# Tuning a minibinder against a PadR regulator

The target is the transcription regulator PadR N-terminal domain-containing protein from Bacillota.

Target sequence: MNSFFEPNCSCQGKYLDKMLQPAILQILYDEDLHGFMIIKKLSDNAMFNGMEPDRTGVYRYLRKMETSGLLTARRDEERGKARIIYSITEEGKQCLDNWSMVLKQYIVSMVSFVKALDDTLQRNRG

Starting minibinder: NKTLKMLIRALKALKKVVEKEIRRLEKGKPSPRDKRRIKQLKNLLKEIKDMLKDYKKELKRREAQ

A model of the two together, with the target as the first chain:
Amino acid sequence: MNSFFEPNCSCQGKYLDKMLQPAILQILYDEDLHGFMIIKKLSDNAMFNGMEPDRTGVYRYLRKMETSGLLTARRDEERGKARIIYSITEEGKQCLDNWSMVLKQYIVSMVSFVKALDDTLQRNRG
Amino acid sequence: NKTLKMLIRALKALKKVVEKEIRRLEKGKPSPRDKRRIKQLKNLLKEIKDMLKDYKKELKRREAQ
């Protein structure tokens, strides 16, 4: 048993990282925000069930989204503080629109899969 | 039977969301992108309705046992 491999084990239902992109796009749809406020709004989102996202991971993800063209970033130094303000792009808005459709399709697929799993487990309980 | 009832409830809720979105897009003057989205939603709606029919039939069968 290799104890150095601590799984982000999917069998424990850890799927929050997969939803970060659409969640960030939703948060930034109508407003520009710096990274701290994005993290705060992610923590308050009921979809994440009050779980606090890893801050370093979120900042890394924001840079990836900027590189991908989904966000733009600018520096803001109005009060002697240097901070990065993120804005959604038109490509980001299109991406979120696609996420909305994909998630609806995904919910239907997951309903079907949960039924299949439940059927399998019930057949094998006895 | 708990799981199947829960899945039926989820499909009913999603059905309402999908139907509302179709009405919203059809209410205005749909763009070409809107028309494509309406088609996707209608295809998904058909799938939801078929699943609901099947799952409700299965639930009836289980409750008769």
């Amino acid at each position: 048993m290799n104890s150095f491999f601590e799984p982000n084990c999917s069998c424990q239902g850890k799927y929050l990282d997969k939803m970060l992109q659409p969640a960030i796009l939703q948060i930034l749809y109508d407003e520009d925000l710096h990274g701290f406020m994005i993290i705060k709004k992610l923590s308050d989102n009921a979809m994440f069930n009050g779980m606090e996202p890893d801050r370093t991971g979120v900042y890394r993800y924001l840079r990836k989204m900027e590189t991908s063209g989904l966000l733009t970033a600018r520096r803001d130094e109005e009060r002697g503080k240097a901070r990065i303000i993120y804005s959604i792009t038109e490509e980001g808005k299109q991406c979120l629109d696609n996420w909305s459709m994909v998630l609806k399709q995904y919910i239907v697929s997951m309903v079907s899969f949960v039924k299949a799993l439940d059927d399998t487990l019930q057949r094998n309980r006895g | 039977n708990k799981t199947l009832k829960m899945l039926i409830r989820a499909l009913k809720a999603l059905k309402k969301v999908v139907e509302k979105e179709i009405r919203r897009l059809e209410k205005g003057k749909p763009s070409p992108r809107d028309k494509r989205r309406i088609k996707q939603l209608k295809n998904l709606l058909k799938e939801i309705k078929d699943m609901l029919k099947d799952y409700k039939k299965e639930l009836k069968r289980r409750e008769a046992q």

Nothing here is measured: every structure and every effect on binding is a model's prediction.

## 1. M51→S and R62→V

The binder's M51 rests against the target's V108, V111 and S112, while its R62 forms a salt bridge with D119, close to the like-charged K115. Which way do these swaps move affinity?

Prediction: Downward. Neither new residue holds a steady contact. Serine is probably too small and polar to cover the valines, and valine cannot pair with a charge. The starting design remains the current lead.

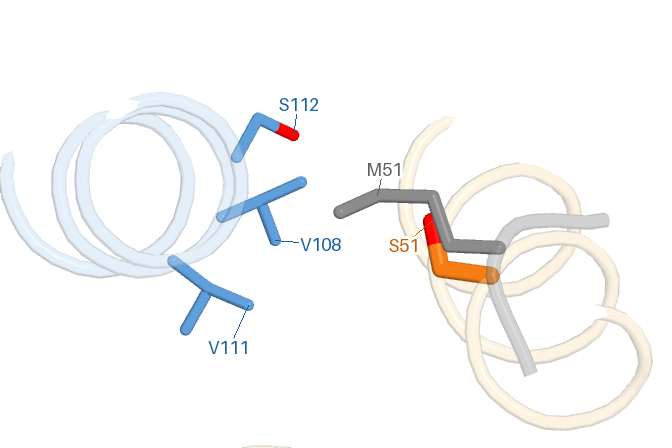
M51→S beside the target's V108, V111 and S112, with the old side chain gray, the new one orange and target residues blue. In every panel, a dashed line is a polar contact in that particular model; the discussion ignores those that don't recur across predictions.

## 2. L4→N and E47→W

L4 leans on the target's K115, and E47 on V108. Is binding increased, decreased or unchanged?

Prediction: Sharply decreased. The model cannot place this variant reliably, so there are no contacts to explain the drop. Both swaps are discarded.

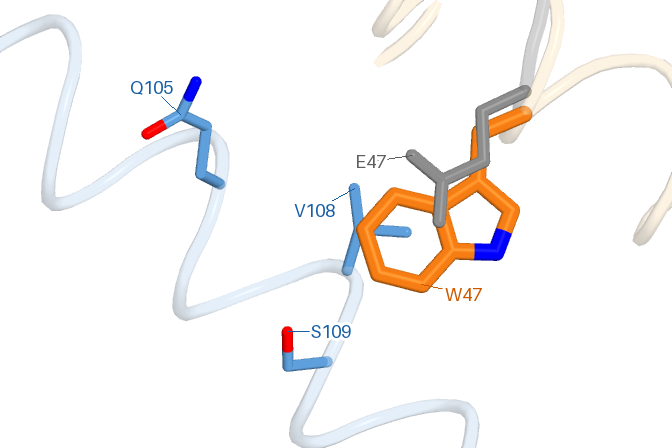
E47→W near the target's Q105, V108 and S109.

## 3. E21→D, R33→F, N43→A and E58→D

Of these four, only R33 steadily engages the target, touching and hydrogen-bonding to Q94. Is binding preserved?

Prediction: Preserved and improved. D21 forms a salt bridge with the target's K104, and D58 with K115, despite the nearby negative D119. F33 lies against Q94 and D97, while A43 makes no lasting contact. The shorter acids may suit the spacing of the lysines, though no swap is tested alone. All four enter the current lead.

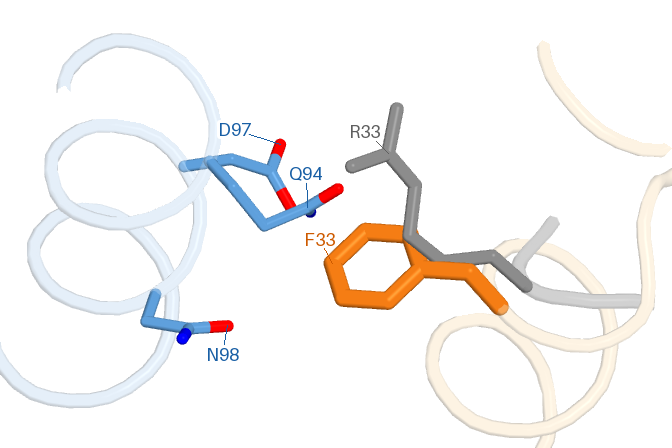
R33→F beside the target's Q94, D97 and N98.

## 4. D21→Q and R37→Y

D21 pairs with the target's K104. R37 forms a salt bridge with D97, hydrogen-bonds to N98 and touches M101. Should we worry about these swaps?

Prediction: Yes, binding worsens. Q21 hydrogen-bonds to K104, and Y37 to D97's backbone while touching D97 and M101. Trading two salt bridges for neutral contacts is the likely cost. Neither swap stays.

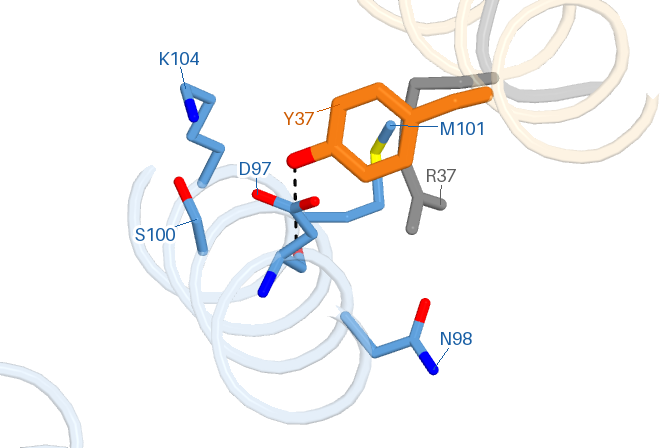
R37→Y among the target's D97, N98, M101 and K104.

## 5. R37→K and L41→Y

R37 reaches the target's D97, N98 and M101, and L41 also touches M101. Where does affinity go?

Prediction: Essentially nowhere. K37 keeps only the D97 salt bridge, while Y41 stays on M101 and adds a hydrogen bond to K104. Gains and losses may cancel, and the current lead stands.

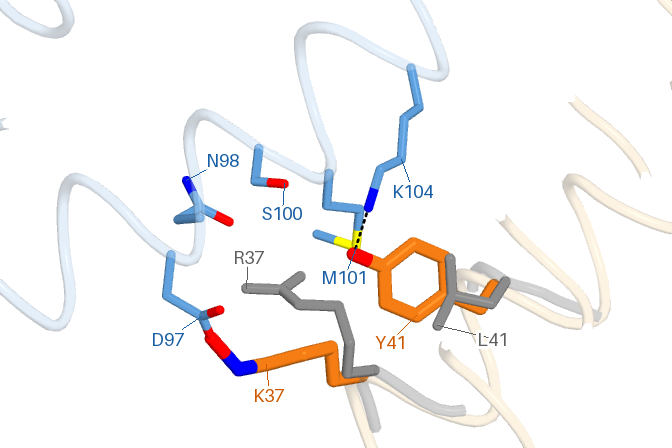
R37→K and L41→Y near the target's D97, N98, M101 and K104.

## 6. L41→E and L44→F

L41 touches the target's M101, and L44 nestles among M101, K104, Q105 and V108. Does binding rise, fall or hold?

Prediction: It falls. E41 leaves M101 for a salt bridge with K104. F44 keeps leucine's partners, but the binder's Q40 and E47 lose theirs, suggesting that the ring crowds its neighbors. Removing a nonpolar contact from M101 may also hurt. The pair is dropped.

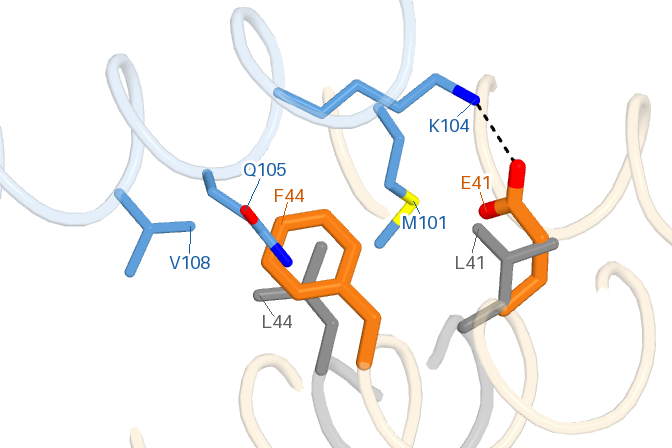
L41→E and L44→F against the target's M101, K104, Q105 and V108.

## 7. D21→E and R37→F

D21 and R37 form salt bridges with the target's K104 and D97, respectively. Does binding survive these swaps?

Prediction: No, it is greatly reduced, and no dependable bound structure emerges. The starting design tolerated E21, which casts suspicion on F37 without isolating it. The current lead is unchanged.

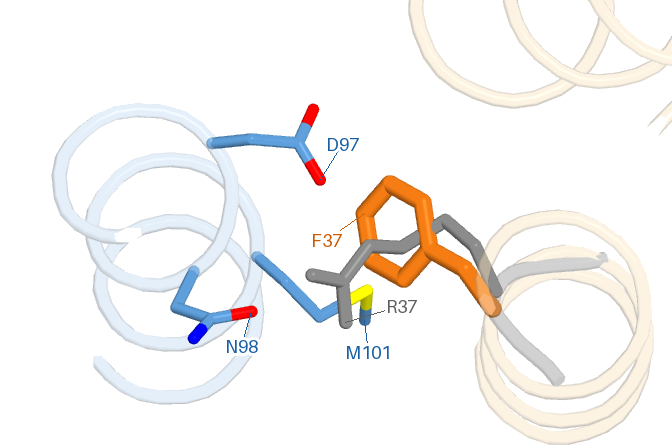
R37→F, overlaid on the earlier design's pose, near the target's D97, N98 and M101.

## 8. T3→R, L7→W, Q40→W and Y55→W

T3 touches the target's D118, and L7 covers V111, V114 and K115. Q40 meets M101, and Y55 meets K115. Could these swaps wreck binding?

Prediction: Yes, it worsens greatly. R3 gains a salt bridge and W7 a hydrogen bond, both with D118, and all three tryptophans touch the target. However, the binder's L4, L11 and L44 each lose a contact, so the bulky rings may be displacing well-fitted leucines. Nothing carries forward.

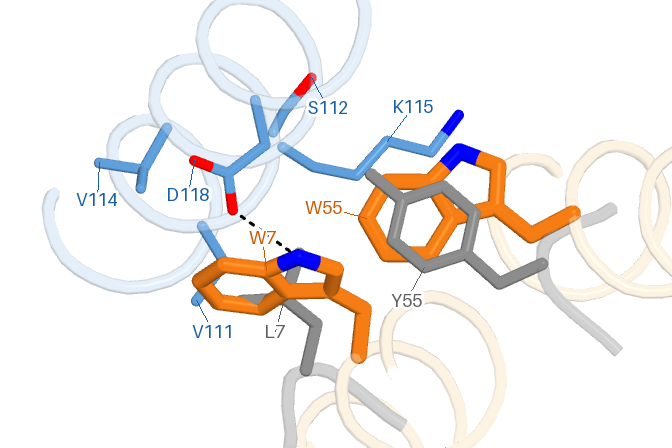
L7→W and Y55→W along the target's V111, S112, V114, K115 and D118.

## 9. L25→K and R37→L

L25 has no steady partner, while R37 engages the target's D97, N98 and M101. In which direction does affinity move?

Prediction: Upward. K25 takes over the salt bridge to D97, and L37 settles against D97 and M101. Apparently the positive charge can come from either binder helix, which may explain why losing R37 is tolerated here. Both swaps join the current lead.

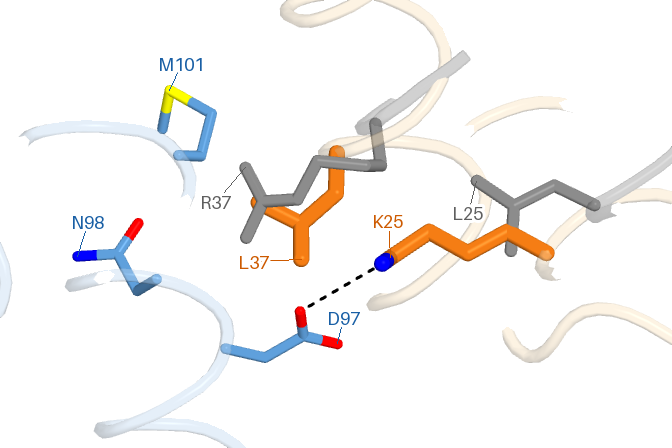
L25→K and R37→L beside the target's D97, N98 and M101.

## 10. N1→D, V17→L, F33→Y and D58→T

N1 grazes the target's Q122, and V17 grazes K104. F33 lies against Q94 and D97, and D58 pairs with K115. Is binding increased, decreased or unchanged?

Prediction: Decreased. Y33 stays on Q94 and hydrogen-bonds to its backbone, but leaves D97. The other three make no stable contact. The missing K115 salt bridge is one plausible cause, and all four swaps are set aside.

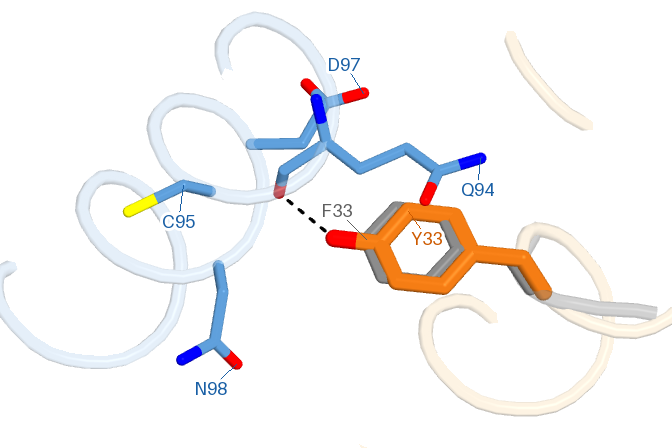
F33→Y near the target's Q94, D97 and N98.

## 11. A13→R, V17→I, K25→R and E47→Q

A13 has no steady partner, and V17 only brushes the target's K104. K25 pairs with D97, and E47 touches V108. Is binding preserved?

Prediction: No, it is reduced. Each new residue behaves much like its predecessor, so the contacts do not explain the decline. The current lead holds.

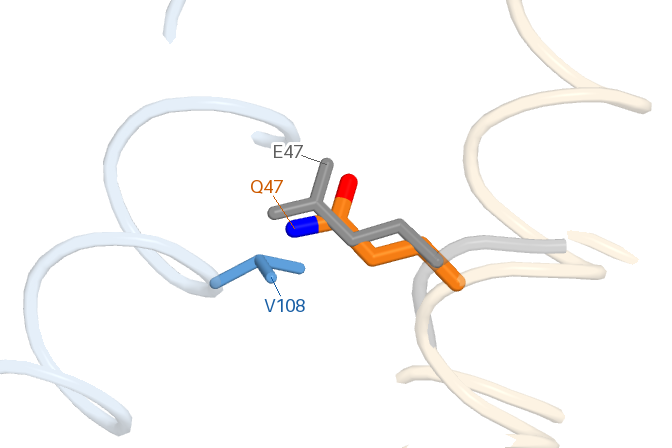
E47→Q beside the target's V108.

## 12. R36→N and Y55→D

R36 makes no lasting contact, while Y55 rests on the target's K115. Is there cause for concern?

Prediction: Yes, binding weakens. N36 finds no partner, and D55 touches K115 without forming a salt bridge. A small acid probably covers this surface less well than an aromatic ring. Neither swap is kept.

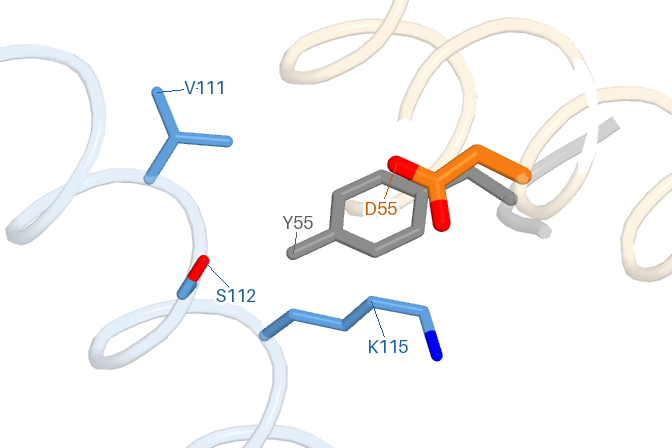
Y55→D near the target's V111, S112 and K115.

## 13. L4→K, L7→H, L11→F and L37→M

L4, L7 and L11 together cover the target's V111, V114 and K115, while L37 touches D97 and M101. Which way does affinity go?

Prediction: Steeply downward, with no trustworthy pose. Adding charge, polarity and bulk to the first helix's leucine stripe may spoil its fit, but no single swap can be blamed. All are discarded.

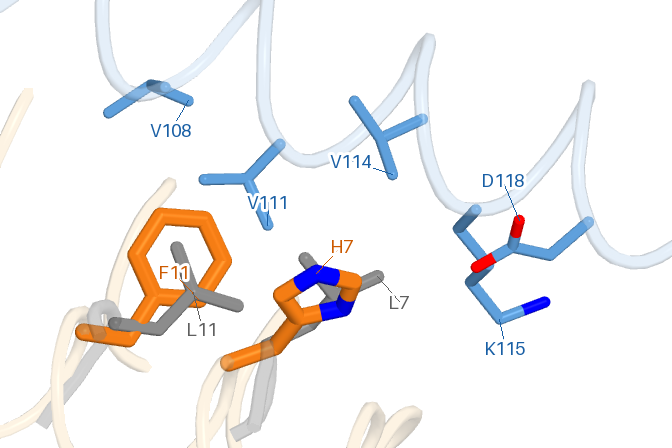
L7→H and L11→F near the target's V108, V111, V114, K115 and D118.

## 14. L7→E, L14→D, L37→Y and Q40→F

L7 covers the target's V111, V114 and K115, and L14 meets K104 and I107. L37 touches D97 and, like Q40, M101. Does binding rise, fall or hold?

Prediction: It falls heavily, and the model settles on no convincing complex. Pressing acids against valine and isoleucine is generally costly because they lose contact with water, though the new rings could contribute too. The current lead stays.

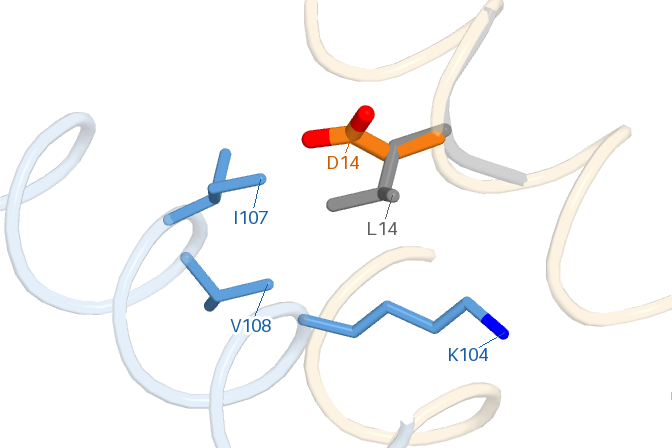
L14→D, overlaid on the earlier design's pose, near the target's K104, I107 and V108.

## 15. A10→I and L37→R

A10 makes no steady contact, and L37 lies against the target's D97 and M101. Does binding hold up?

Prediction: It holds and improves. I10 lightly touches I107 and V111. R37 regains its D97 salt bridge and N98 hydrogen bond while touching M101, and the binder's L44 returns to M101. With K25 present, two positive side chains now meet D97. That and the extra nonpolar cover could both help, and both swaps enter the current lead.

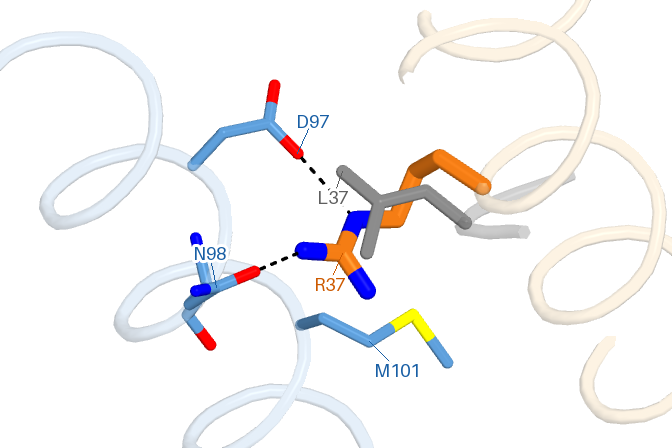
L37→R beside the target's D97, N98 and M101.

## 16. L44→Y and Y55→E

L44 sits among the target's M101, K104, Q105 and V108, and Y55 covers V111 and K115. Should these swaps worry us?

Prediction: Yes, binding becomes much weaker. Y44 adds hydrogen bonds to the target's backbone, and E55 gains a K115 salt bridge but leaves V111. The binder's Q40, E47 and I48 all lose contact. As in variant 6, a ring at position 44 seems to push its neighbors away. The pair is rejected.

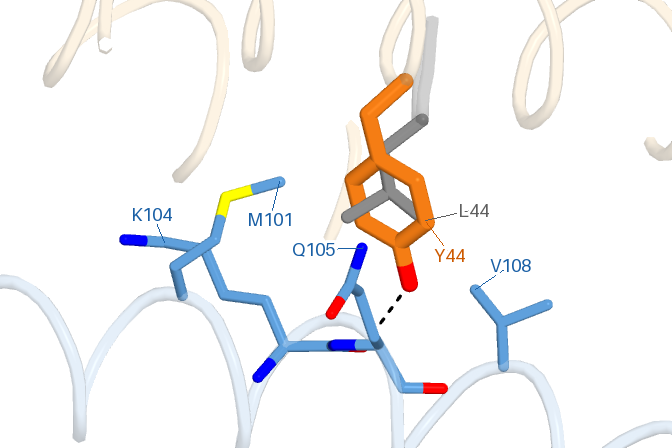
L44→Y among the target's M101, K104, Q105 and V108.

## 17. L14→H, D21→G, R37→K and I48→L

L14 touches the target's K104 and I107, and D21 pairs with K104. R37 engages D97, N98 and M101, and I48 meets V108. Where does affinity move?

Prediction: Downward. H14 and L48 keep the old partners, with H14 adding a hydrogen bond to K104's backbone. But G21 loses its contact, and K37 keeps only the N98 hydrogen bond. The two lost salt bridges probably matter, and none of the swaps stays.

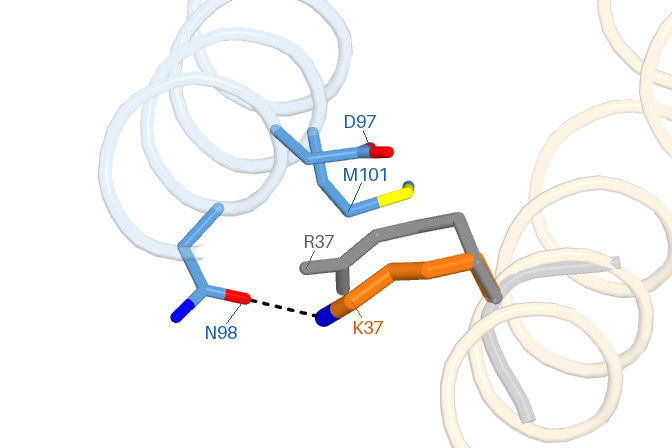
R37→K near the target's D97, N98 and M101.

## 18. L7→H and L11→A

L7 and L11 both cover the target's V111, and L7 also reaches V114 and K115. Is binding increased, decreased or unchanged?

Prediction: Decreased. H7 gains a hydrogen bond to D118, but neither new residue holds V111. The added polar contact apparently cannot repay the lost nonpolar packing, so both swaps are dropped.

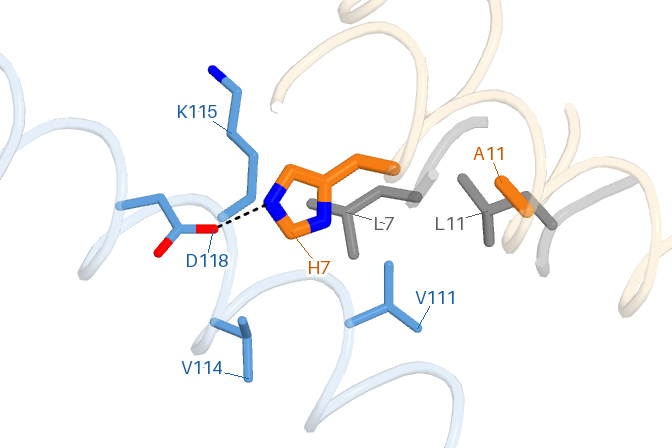
L7→H and L11→A near the target's V111, V114, K115 and D118.

## What this target wants

Variant 15 is the best design, with a confidently modeled interface and far better predicted binding than the start. It carries A10→I, E21→D, L25→K, R33→F, N43→A and E58→D, with arginine restored at position 37.

Final sequence: NKTLKMLIRILKALKKVVEKDIRRKEKGKPSPFDKRRIKQLKALLKEIKDMLKDYKKDLKRREAQ

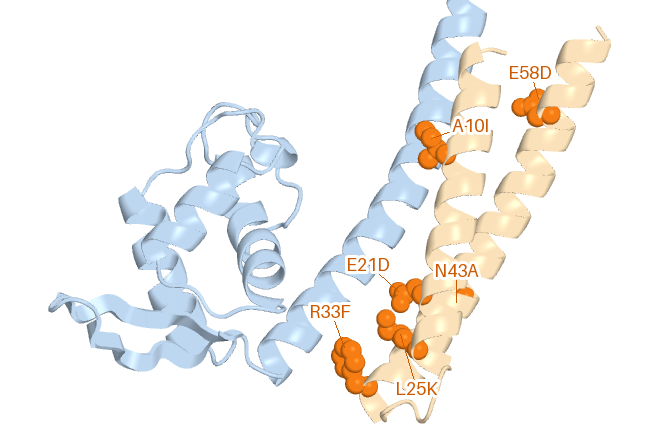
The final complex, with the target pale blue, the binder pale orange and side chains that differ from the start shown as orange spheres.

The predictions favor a nonpolar center of moderately sized side chains. The binder's L7, L11, L14, L41, L44, I48 and M51 cover the target's M101, I107, V108, V111 and V114, flanked by L4, F33 and Y55.

Around that center, they favor matched charges: K25 and R37 for the target's D97, short acids at 21 and 58 for its K104 and K115, and R62 for its D119.

Because the swaps come in groups, the warnings are patterns rather than verdicts on single residues. The predictions argue against aromatic rings at 37 and 44, crowds of tryptophans, acids at 55, and polar replacements for the first helix's leucines. In these models, an extra hydrogen bond or salt bridge rarely makes up for disturbed packing.